Q: The target is the molybdopterin synthase sulfur carrier subunit from the TACK group: MKVEVRAFATLSNLVGGGFLEVELPEGSTVGDLLADLARRLGRPFREAVMEEDGHLSKYVKVFVSGRDIDFLSGLDTTLKDGDEVALLPLAGGG

The starting antibody Fv, numbered sequentially along each chain, is: VH: QVQLVQSGAEVRKPGASTKVSCKASGYTFTSYNMHWVRQAPGQGLEWMGIINPDRGITTYAQKLQGRVTMTRDTSTSTVYMELSSLRSEDTAVYYCARERGEPDDKRIDLLYWGQGTLVTVSS VL: QSVLTQPSSVSGTPGQRVTISCSGSSSNIGSLLVNWYQQLPGTAPKLLIYGNNNRPSGVPDRFSGSKSGTSASLAISGLQSEDEADYYCAALDYSLIGLVFGGGTKLTVL

Modelled complex:
């Protein structure tokens, strides 16, 4: 399946100029997508988006087709073909 | 049968706070997100925010950020909406509304609605 | 001032087909799904259409929804006197990070 990834503001430089299409196995989750992106984009992406324990950084919000994953199943949220995943940085500490 | 029963009408003075309750029954309370929507007299619907009752996570409408707080009590299957620093323009009917689908449904469909609670702010 | 724009009123006679428009932007209707709510006088809103064009159980098939570009439309065929109500479109909005409603349309059945 194919999903679109959009990254906003300071994250856009880490994600191919702010937009990337990713192919994943059917039934993949948001967590699976972030792991795939961490492998593709390397340490700068991983450090910006993820904590050392594999959890999402508190300084990043993730949306699937406009819906904040905090109101879905978090990182376990299942993706479908054509879903758009948006990454938004939050203001905070640096 | 899904039911959402709200607390009764309230009259408040400007600068006070109000806290409206919404008691849920007929379903697994923690499995569905709950929204609050208000409607000023003769006006349209205005979304106030959403609570995930399992984790207590909330997001509020930007216009209300800082004045609204949504909480829940899982032992009584009740959500609460508290609005502080009340103004006359906060006079409205306040509704709780439950989503049709469980959290993994990426749609927001407000299928079940409470009966509404009139909050009047008058000086 | 609504993020989604609807006409303030629409009228029709029994048996006619009427449409109610809802105009948004690329941050809401253009990218995301549209719902419609019916509100009879003195009652809570009722979900009428979800996911652009789906009807919940109990909603007659003479109600239908559609979406094109950044606009959505609710159509009511075979208009009946009990259809006299206020109608609201709704969608999520990326810019506001939340749910937005249209200003509402009063449907009068003449």
């Amino acid at each position: 399946m194919k999903v679109e990834v959009r990254a906003f503001a300071t994250l856009s430089n880490l994600v191919g100029g702010g937009f990337l299409e990713v192919e994943l196995p059917e039934g993949s989750t948001v967590g699976d997508l972030l792991a795939d992106l961490a492998r593709r984009l390397g340490r700068p992406f991983r450090e910006a988006v993820m904590e050392e324990d594999g959890h999402l950084s508190k300084y990043v919000k993730v949306f699937v087709s406009g819906r904040d994953i905090d109101f879905l199943s978090g990182l376990d949220t299942t993706l479908k073909d054509g879903d758009e995943v948006a990454l938004l940085p939050l203001a905070g500490g640096g | 049968q899904v039911q959402l029963v709200q607390s009764g009408a309230e009259v408040r003075k400007p600068g006070a706070s109000t806290k409206v309750s919404c008691k849920a029954s007929g379903y697994t309370f923690t499995s569905y997100n709950m929204h609050w929507v208000r409607q000023a007299p003769g006006q349209g619907l205005e979304w106030m925010g959403i609570i995930n009752p399992d984790r207590g996570i909330t997001t509020y409408a930007q216009k209300l950020q800082g004045r609204v707080t949504m909480t829940r009590d899982t032992s009584t299957s009740t959500v609460y909406m508290e609005l502080s620093s009340l103004r006359s323009e906060d006079t409205a009917v306040y509704y709780c509304a439950r989503e049709r689908g469980e959290p993994d449904d990426k749609r927001i469909d407000l299928l079940y609605w409470g009966q509404g609670t009139l909050v009047t702010v008058s000086s | 001032q609504s993020v989604l724009t609807q006409p303030s009123s629409v009228s029709g006679t029994p048996g006619q087909r009427v449409t109610i428009s809802c105009s948004g932007s690329s941050s809401n209707i253009g990218s995301l799904l549209v719902n419609w709510y019916q509100q009879l006088p003195g009652t809570a809103p009722k979900l009428l259409i979800y996911g652009n064009n789906n009807r919940p159980s109990g909603v007659p098939d003479r109600f239908s929804g559609s979406k094109s570009g950044t606009s959505a439309s609710l159509a009511i065929s075979g208009l009946q006197s009990e259809d006299e109500a206020d109608y609201y479109c709704a969608a999520l909005d990326y810019s506001l990070i939340g749910l937005v409603f249209g200003g509402g349309t009063k449907l009068t059945v003449l």

A: All structures here are modelled, so every effect on binding is a prediction, not a measurement.

Q: Does VL Ile97Leu, in CDR-L3, give a better predicted binder than the starting design?

A: No, they're on par. Both side chains pack against target Phe63, so this spot seems to accept either hydrophobic shape. Contacts appear elsewhere, including a hydrogen bond from VL Ser31 to target Arg6, but bring no clear gain. The starting design remains the current lead.

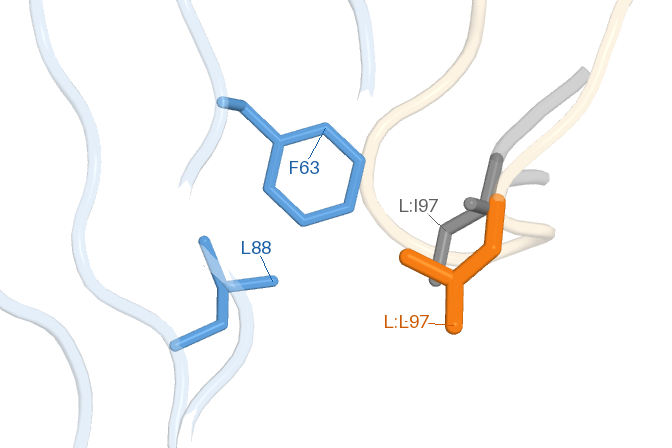
VL Ile97Leu beside target Phe63 and Leu88, with the old side chain gray, the new one orange and target residues blue. Dashes in these pictures mark polar contacts in a single prediction; the text counts only contacts that most of the models share.

Q: Is the VH Asn33Leu mutant, in CDR-H1, predicted to bind more strongly or more weakly?

A: More strongly. Asparagine lies against target Phe71 and hydrogen-bonds to its backbone. Leucine gives up that bond but packs against both Phe71 and target Arg67, suggesting that nonpolar contact is worth more here. VH Arg55 also gains hydrogen bonds to the target backbone. This mutant becomes the current lead.

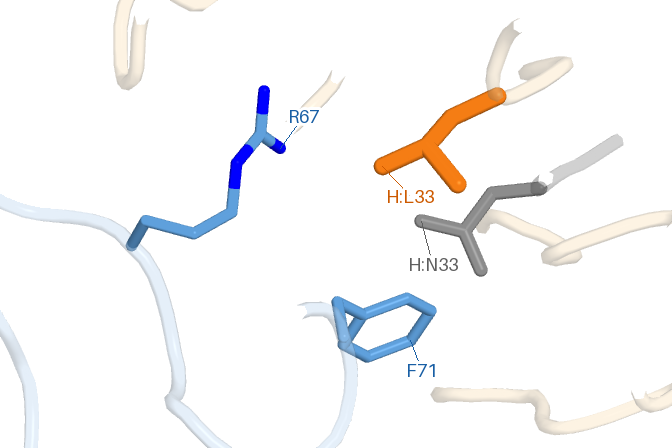
VH Asn33Leu with target Arg67 and Phe71.

Q: Does VH Arg55Gln, in CDR-H2, hurt predicted binding?

A: Yes, badly. Arginine donates hydrogen bonds to the backbone of target Asp70 and Leu72. Glutamine is shorter and uncharged, so it may be unable to do the same, though the mutant has no reliable modelled placement to confirm that.

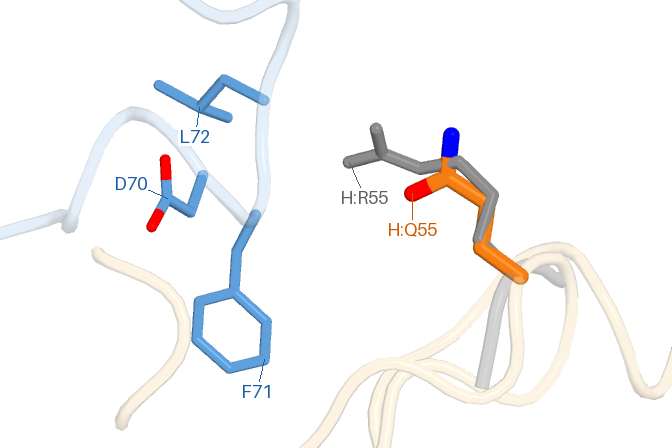
VH Arg55Gln laid onto the earlier design's pose, with target Asp70, Phe71 and Leu72.

Q: Is VL Tyr94Lys, in CDR-L3, expected to bind less well than the current lead?

A: Yes, far less well. Tyrosine rests against target Phe8, Phe63, Gly66 and Ala86 while hydrogen-bonding to Glu84. Lysine could in principle pair with that glutamate, but it lacks a broad ring to cover the nonpolar patch. That is the likely problem, although how the mutant would sit is uncertain.

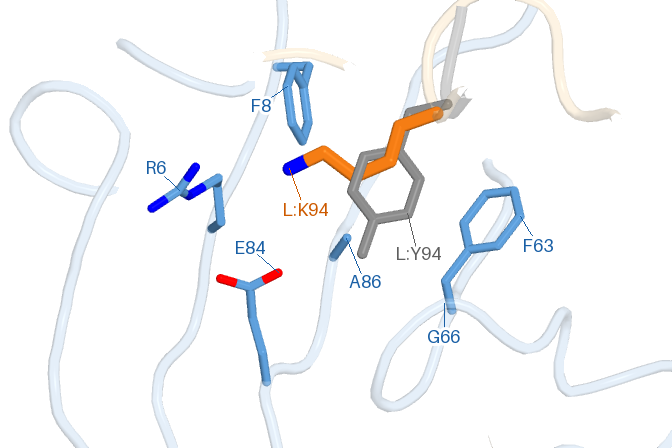
VL Tyr94Lys laid onto the earlier design's pose, with target Arg6, Phe8, Phe63, Gly66, Glu84 and Ala86.

Q: Does VH Leu33Gln make a better binder in the predictions?

A: No, a poorer one. Leucine packs against target Arg67 and Phe71, whereas the glutamine mutant finds no convincing fit. Both polar amides, asparagine and glutamine, trail leucine here, which points to a preference for a hydrophobic side chain.

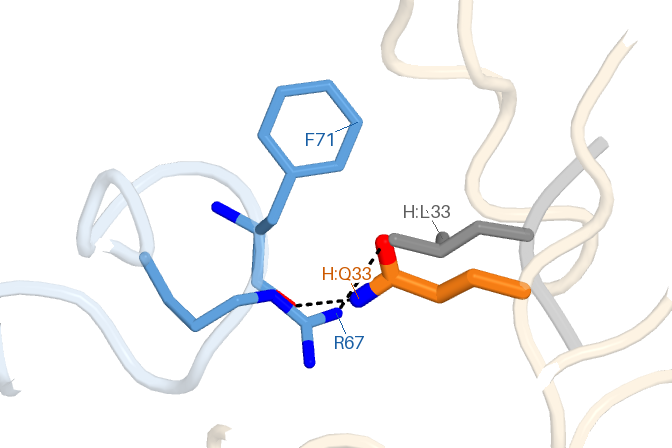
VH Leu33Gln with target Arg67 and Phe71.

Q: Is predicted binding stronger or weaker with VL Leu92Arg, in CDR-L3?

A: Neither, it's about level. Leucine contacts target Gly66. Arginine keeps that contact and adds a hydrogen bond to the glycine's backbone, but brings its positive charge close to target Arg67. The bond and the repulsion may cancel. The current lead keeps its leucine.

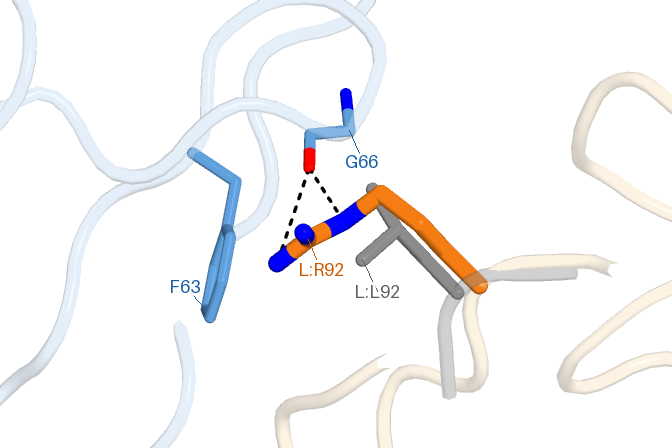
VL Leu92Arg with target Phe63 and Gly66.

Q: Would VL Leu32Phe, in CDR-L1, harm binding as modelled?

A: Yes, severely. Leucine only grazes target Ser65 and Gly66, and with phenylalanine no dependable binding arrangement emerges. Such light contact doesn't explain so large a loss. Perhaps the ring crowds this target loop or the neighboring binder loops.

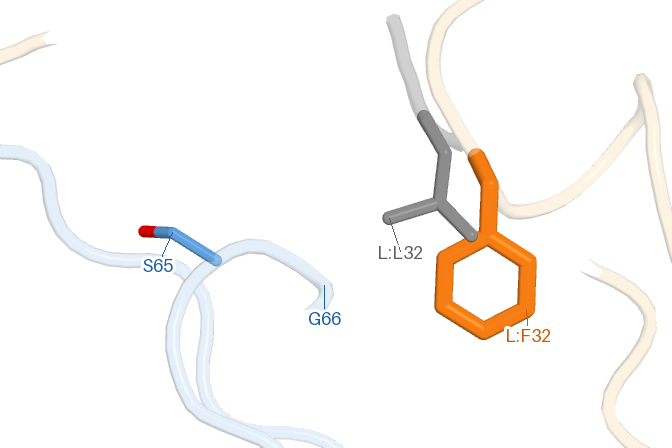
VL Leu32Phe with target Ser65 and Gly66.

Q: Does VL Tyr94Ser bind less well, going by the predictions?

A: Yes, much less well. Serine keeps a hydroxyl, but is probably too short to reach target Glu84 or cover Phe8, Phe63 and Ala86 as tyrosine does. The mutant's position on the target is unresolved. Taken with lysine, this suggests that polar character cannot replace the ring.

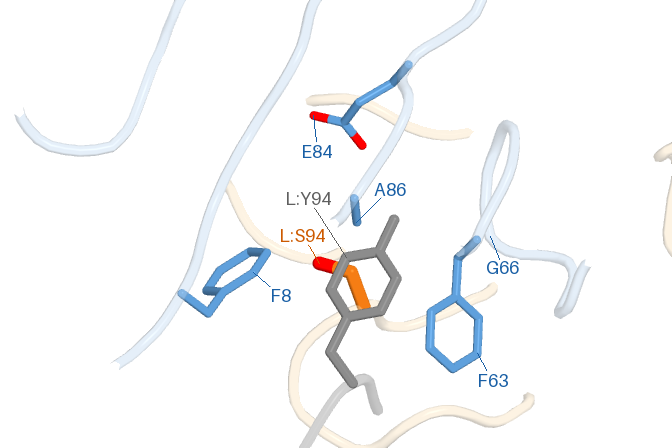
VL Tyr94Ser with target Phe8, Phe63, Gly66, Glu84 and Ala86.

Q: Is VH Asp104Met, in CDR-H3, a better predicted binder than the current lead?

A: No, they're comparable. Aspartate just brushes target Leu72, while methionine packs against it. The hydrophobic pairing looks sensible, but may be too peripheral to matter. The mutation isn't carried forward.

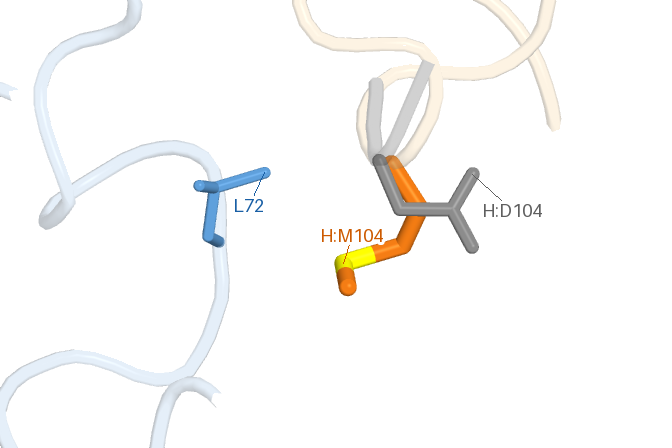
VH Asp104Met with target Leu72.

Q: Does VH Ile108Gln, also in CDR-H3, strengthen or weaken predicted binding?

A: It strengthens it greatly. Isoleucine packs against target Arg67. Glutamine preserves that contact and adds a hydrogen bond to the backbone of target Gly66, plausibly satisfying a polar group that isoleucine cannot. VL Leu92 also gains contact with target Phe63, and VL Tyr94 with target Leu88, so a closer overall fit may contribute. This becomes the current lead.

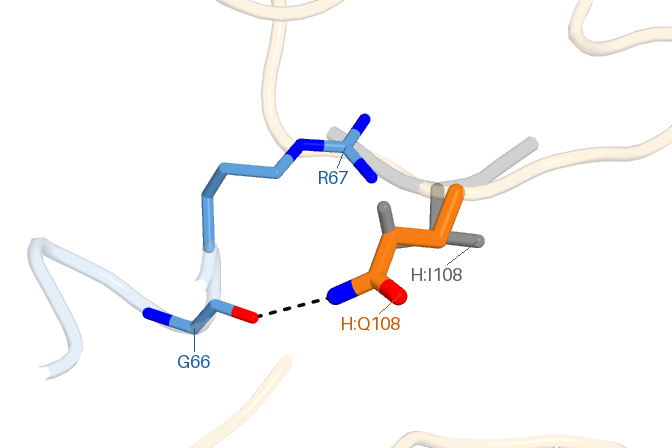
VH Ile108Gln with target Gly66 and Arg67.

Q: Does predicted binding suffer with VH Pro103Gly, in the same loop?

A: Yes, heavily. Proline's backbone hydrogen-bonds to target Arg67, whereas glycine makes only glancing contact with Arg67 and Leu72. The backbone of VH Asp105 picks up a bond to Arg67, evidently without compensating. Proline's rigidity probably holds the loop in a shape that flexible glycine cannot maintain.

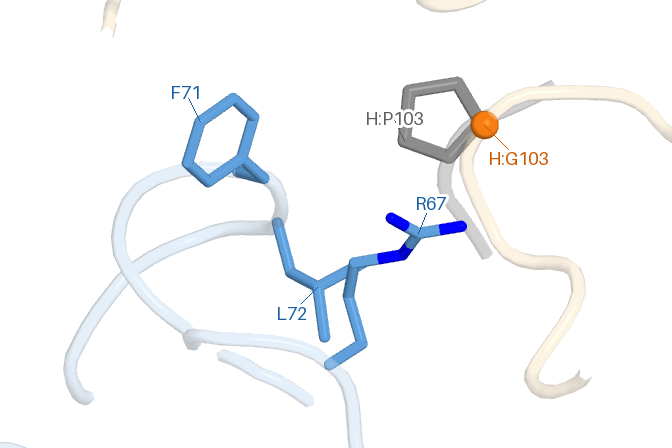
VH Pro103Gly with target Arg67, Phe71 and Leu72.

Q: Is VL Leu92Phe expected to bind less well than the current lead?

A: No, it's expected to bind better. Both residues touch target Phe63 and Gly66, but an aromatic ring may cover them more fully, without the charge that arginine brought. Nearby, VL Leu32 settles against target Ser65 and Gly66, and VL Tyr94 gains a hydrogen bond to the Gly66 backbone. This mutant is now the current lead.

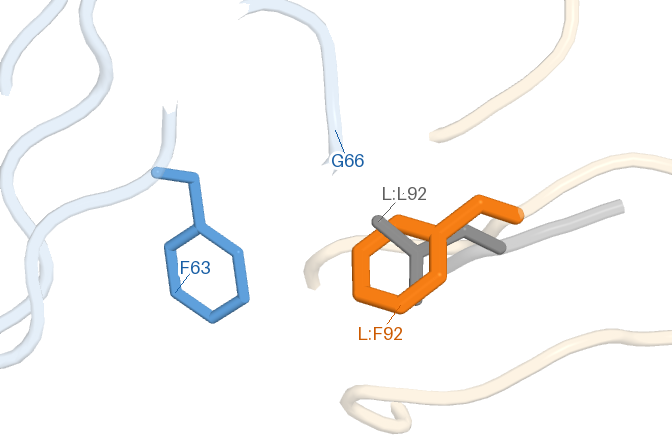
VL Leu92Phe with target Phe63 and Gly66.

Q: Does VH Ile57Leu, in CDR-H2, yield a better predicted binder?

A: No, the two are on par. Leucine keeps isoleucine's contact with target Phe71 and also reaches Asp70, while VH Arg55 loses its hydrogen bond to the backbone of target Leu72. These changes may offset each other, and isoleucine stays.

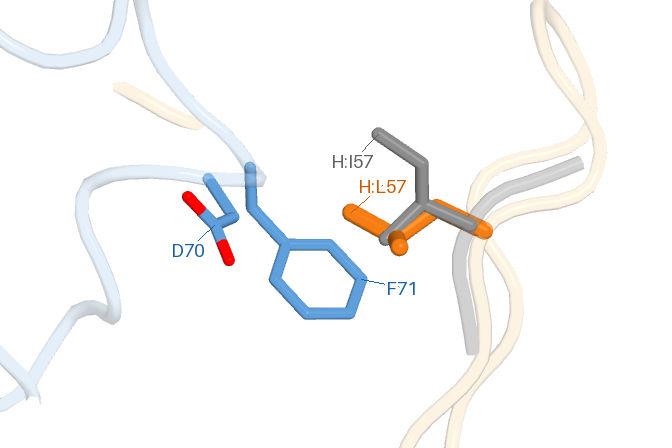
VH Ile57Leu with target Asp70 and Phe71.

Q: Is the VH Glu99Gln mutant, in CDR-H3, stronger or weaker in predicted binding?

A: Far weaker. Glutamate forms a salt bridge with target Arg67, and the glutamine mutant cannot be placed on the target with any certainty. Since the side chains are almost the same size, the negative charge is probably what matters.

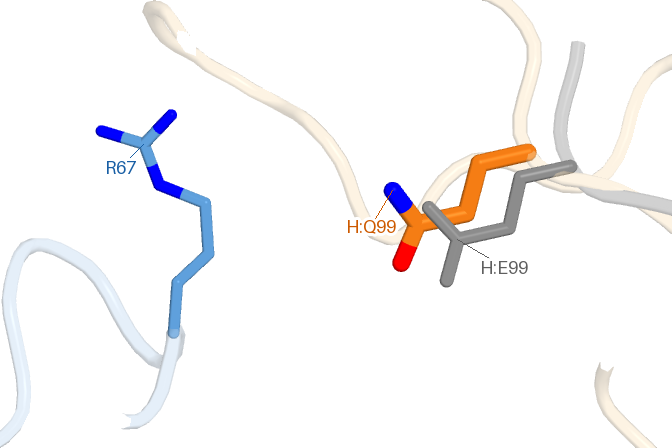
VH Glu99Gln with target Arg67.

Q: Does VL Leu32Gly hurt binding in the predictions?

A: Yes, it does. Leucine now packs against target Ser65 and Gly66, while glycine makes no consistent contact. The hydrogen bonds from VL Ser26 to target Arg6 and from VL Tyr94 to target Glu84 also disappear. With phenylalanine faring poorly too, this position appears to need a medium-sized side chain.

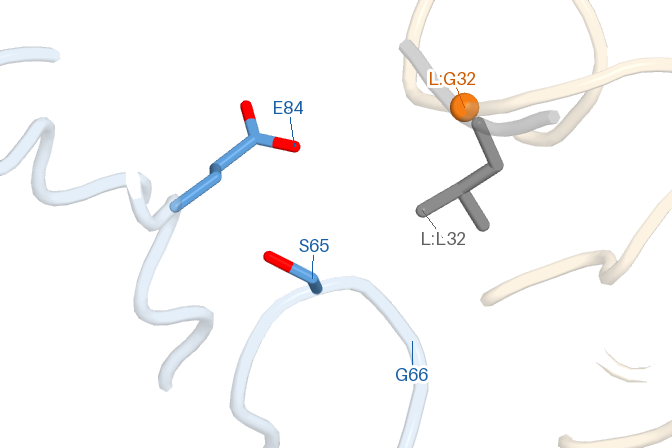
VL Leu32Gly with target Ser65, Gly66 and Glu84.

Q: Which design comes out best overall?

A: The one carrying VH Asn33Leu + VH Ile108Gln + VL Leu92Phe, which is predicted to bind far better than the starting design and has a confidently modelled interface.

Its sequence is: VH: QVQLVQSGAEVRKPGASTKVSCKASGYTFTSYLMHWVRQAPGQGLEWMGIINPDRGITTYAQKLQGRVTMTRDTSTSTVYMELSSLRSEDTAVYYCARERGEPDDKRQDLLYWGQGTLVTVSS VL: QSVLTQPSSVSGTPGQRVTISCSGSSSNIGSLLVNWYQQLPGTAPKLLIYGNNNRPSGVPDRFSGSKSGTSASLAISGLQSEDEADYYCAAFDYSLIGLVFGGGTKLTVL

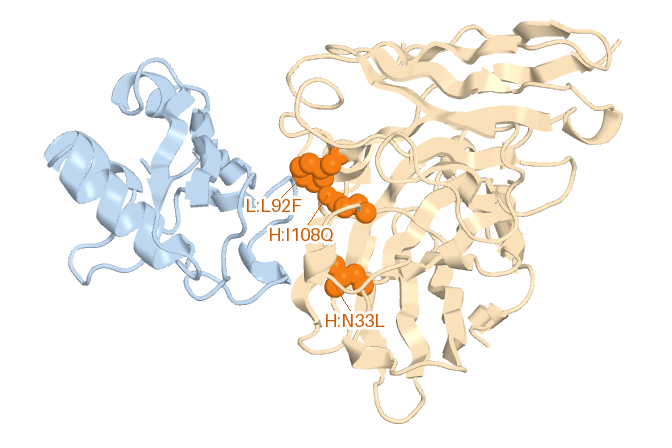
The whole final complex, with the target pale blue, the binder pale orange and side chains that differ from the start as orange spheres.

Q: What does this target want from a binder?

A: The predictions favor a binder that grips the target loop at Gly66 and Arg67 and covers the hydrophobic surfaces on either side. At that loop, they favor a negative charge at VH Glu99, a hydrogen-bonding amide at VH Gln108, a rigid VH Pro103 and a medium-sized nonpolar VL Leu32.

On the strand face around target Phe63, they favor aromatic rings at VL Phe92 and VL Tyr94, whose hydroxyl also reaches target Glu84. Around target Phe71, they favor hydrophobic VH Leu33, with the long VH Arg55 bonding to the nearby target backbone. VL Ile97, VH Ile57 and VH Asp104 each tolerate the replacement tried, without benefit.

The changes to avoid, on these predictions, are neutralizing VH Glu99, shortening VH Arg55 to glutamine, loosening VH Pro103, putting a polar amide at VH Leu33, removing the ring of VL Tyr94, and making VL Leu32 much larger or smaller.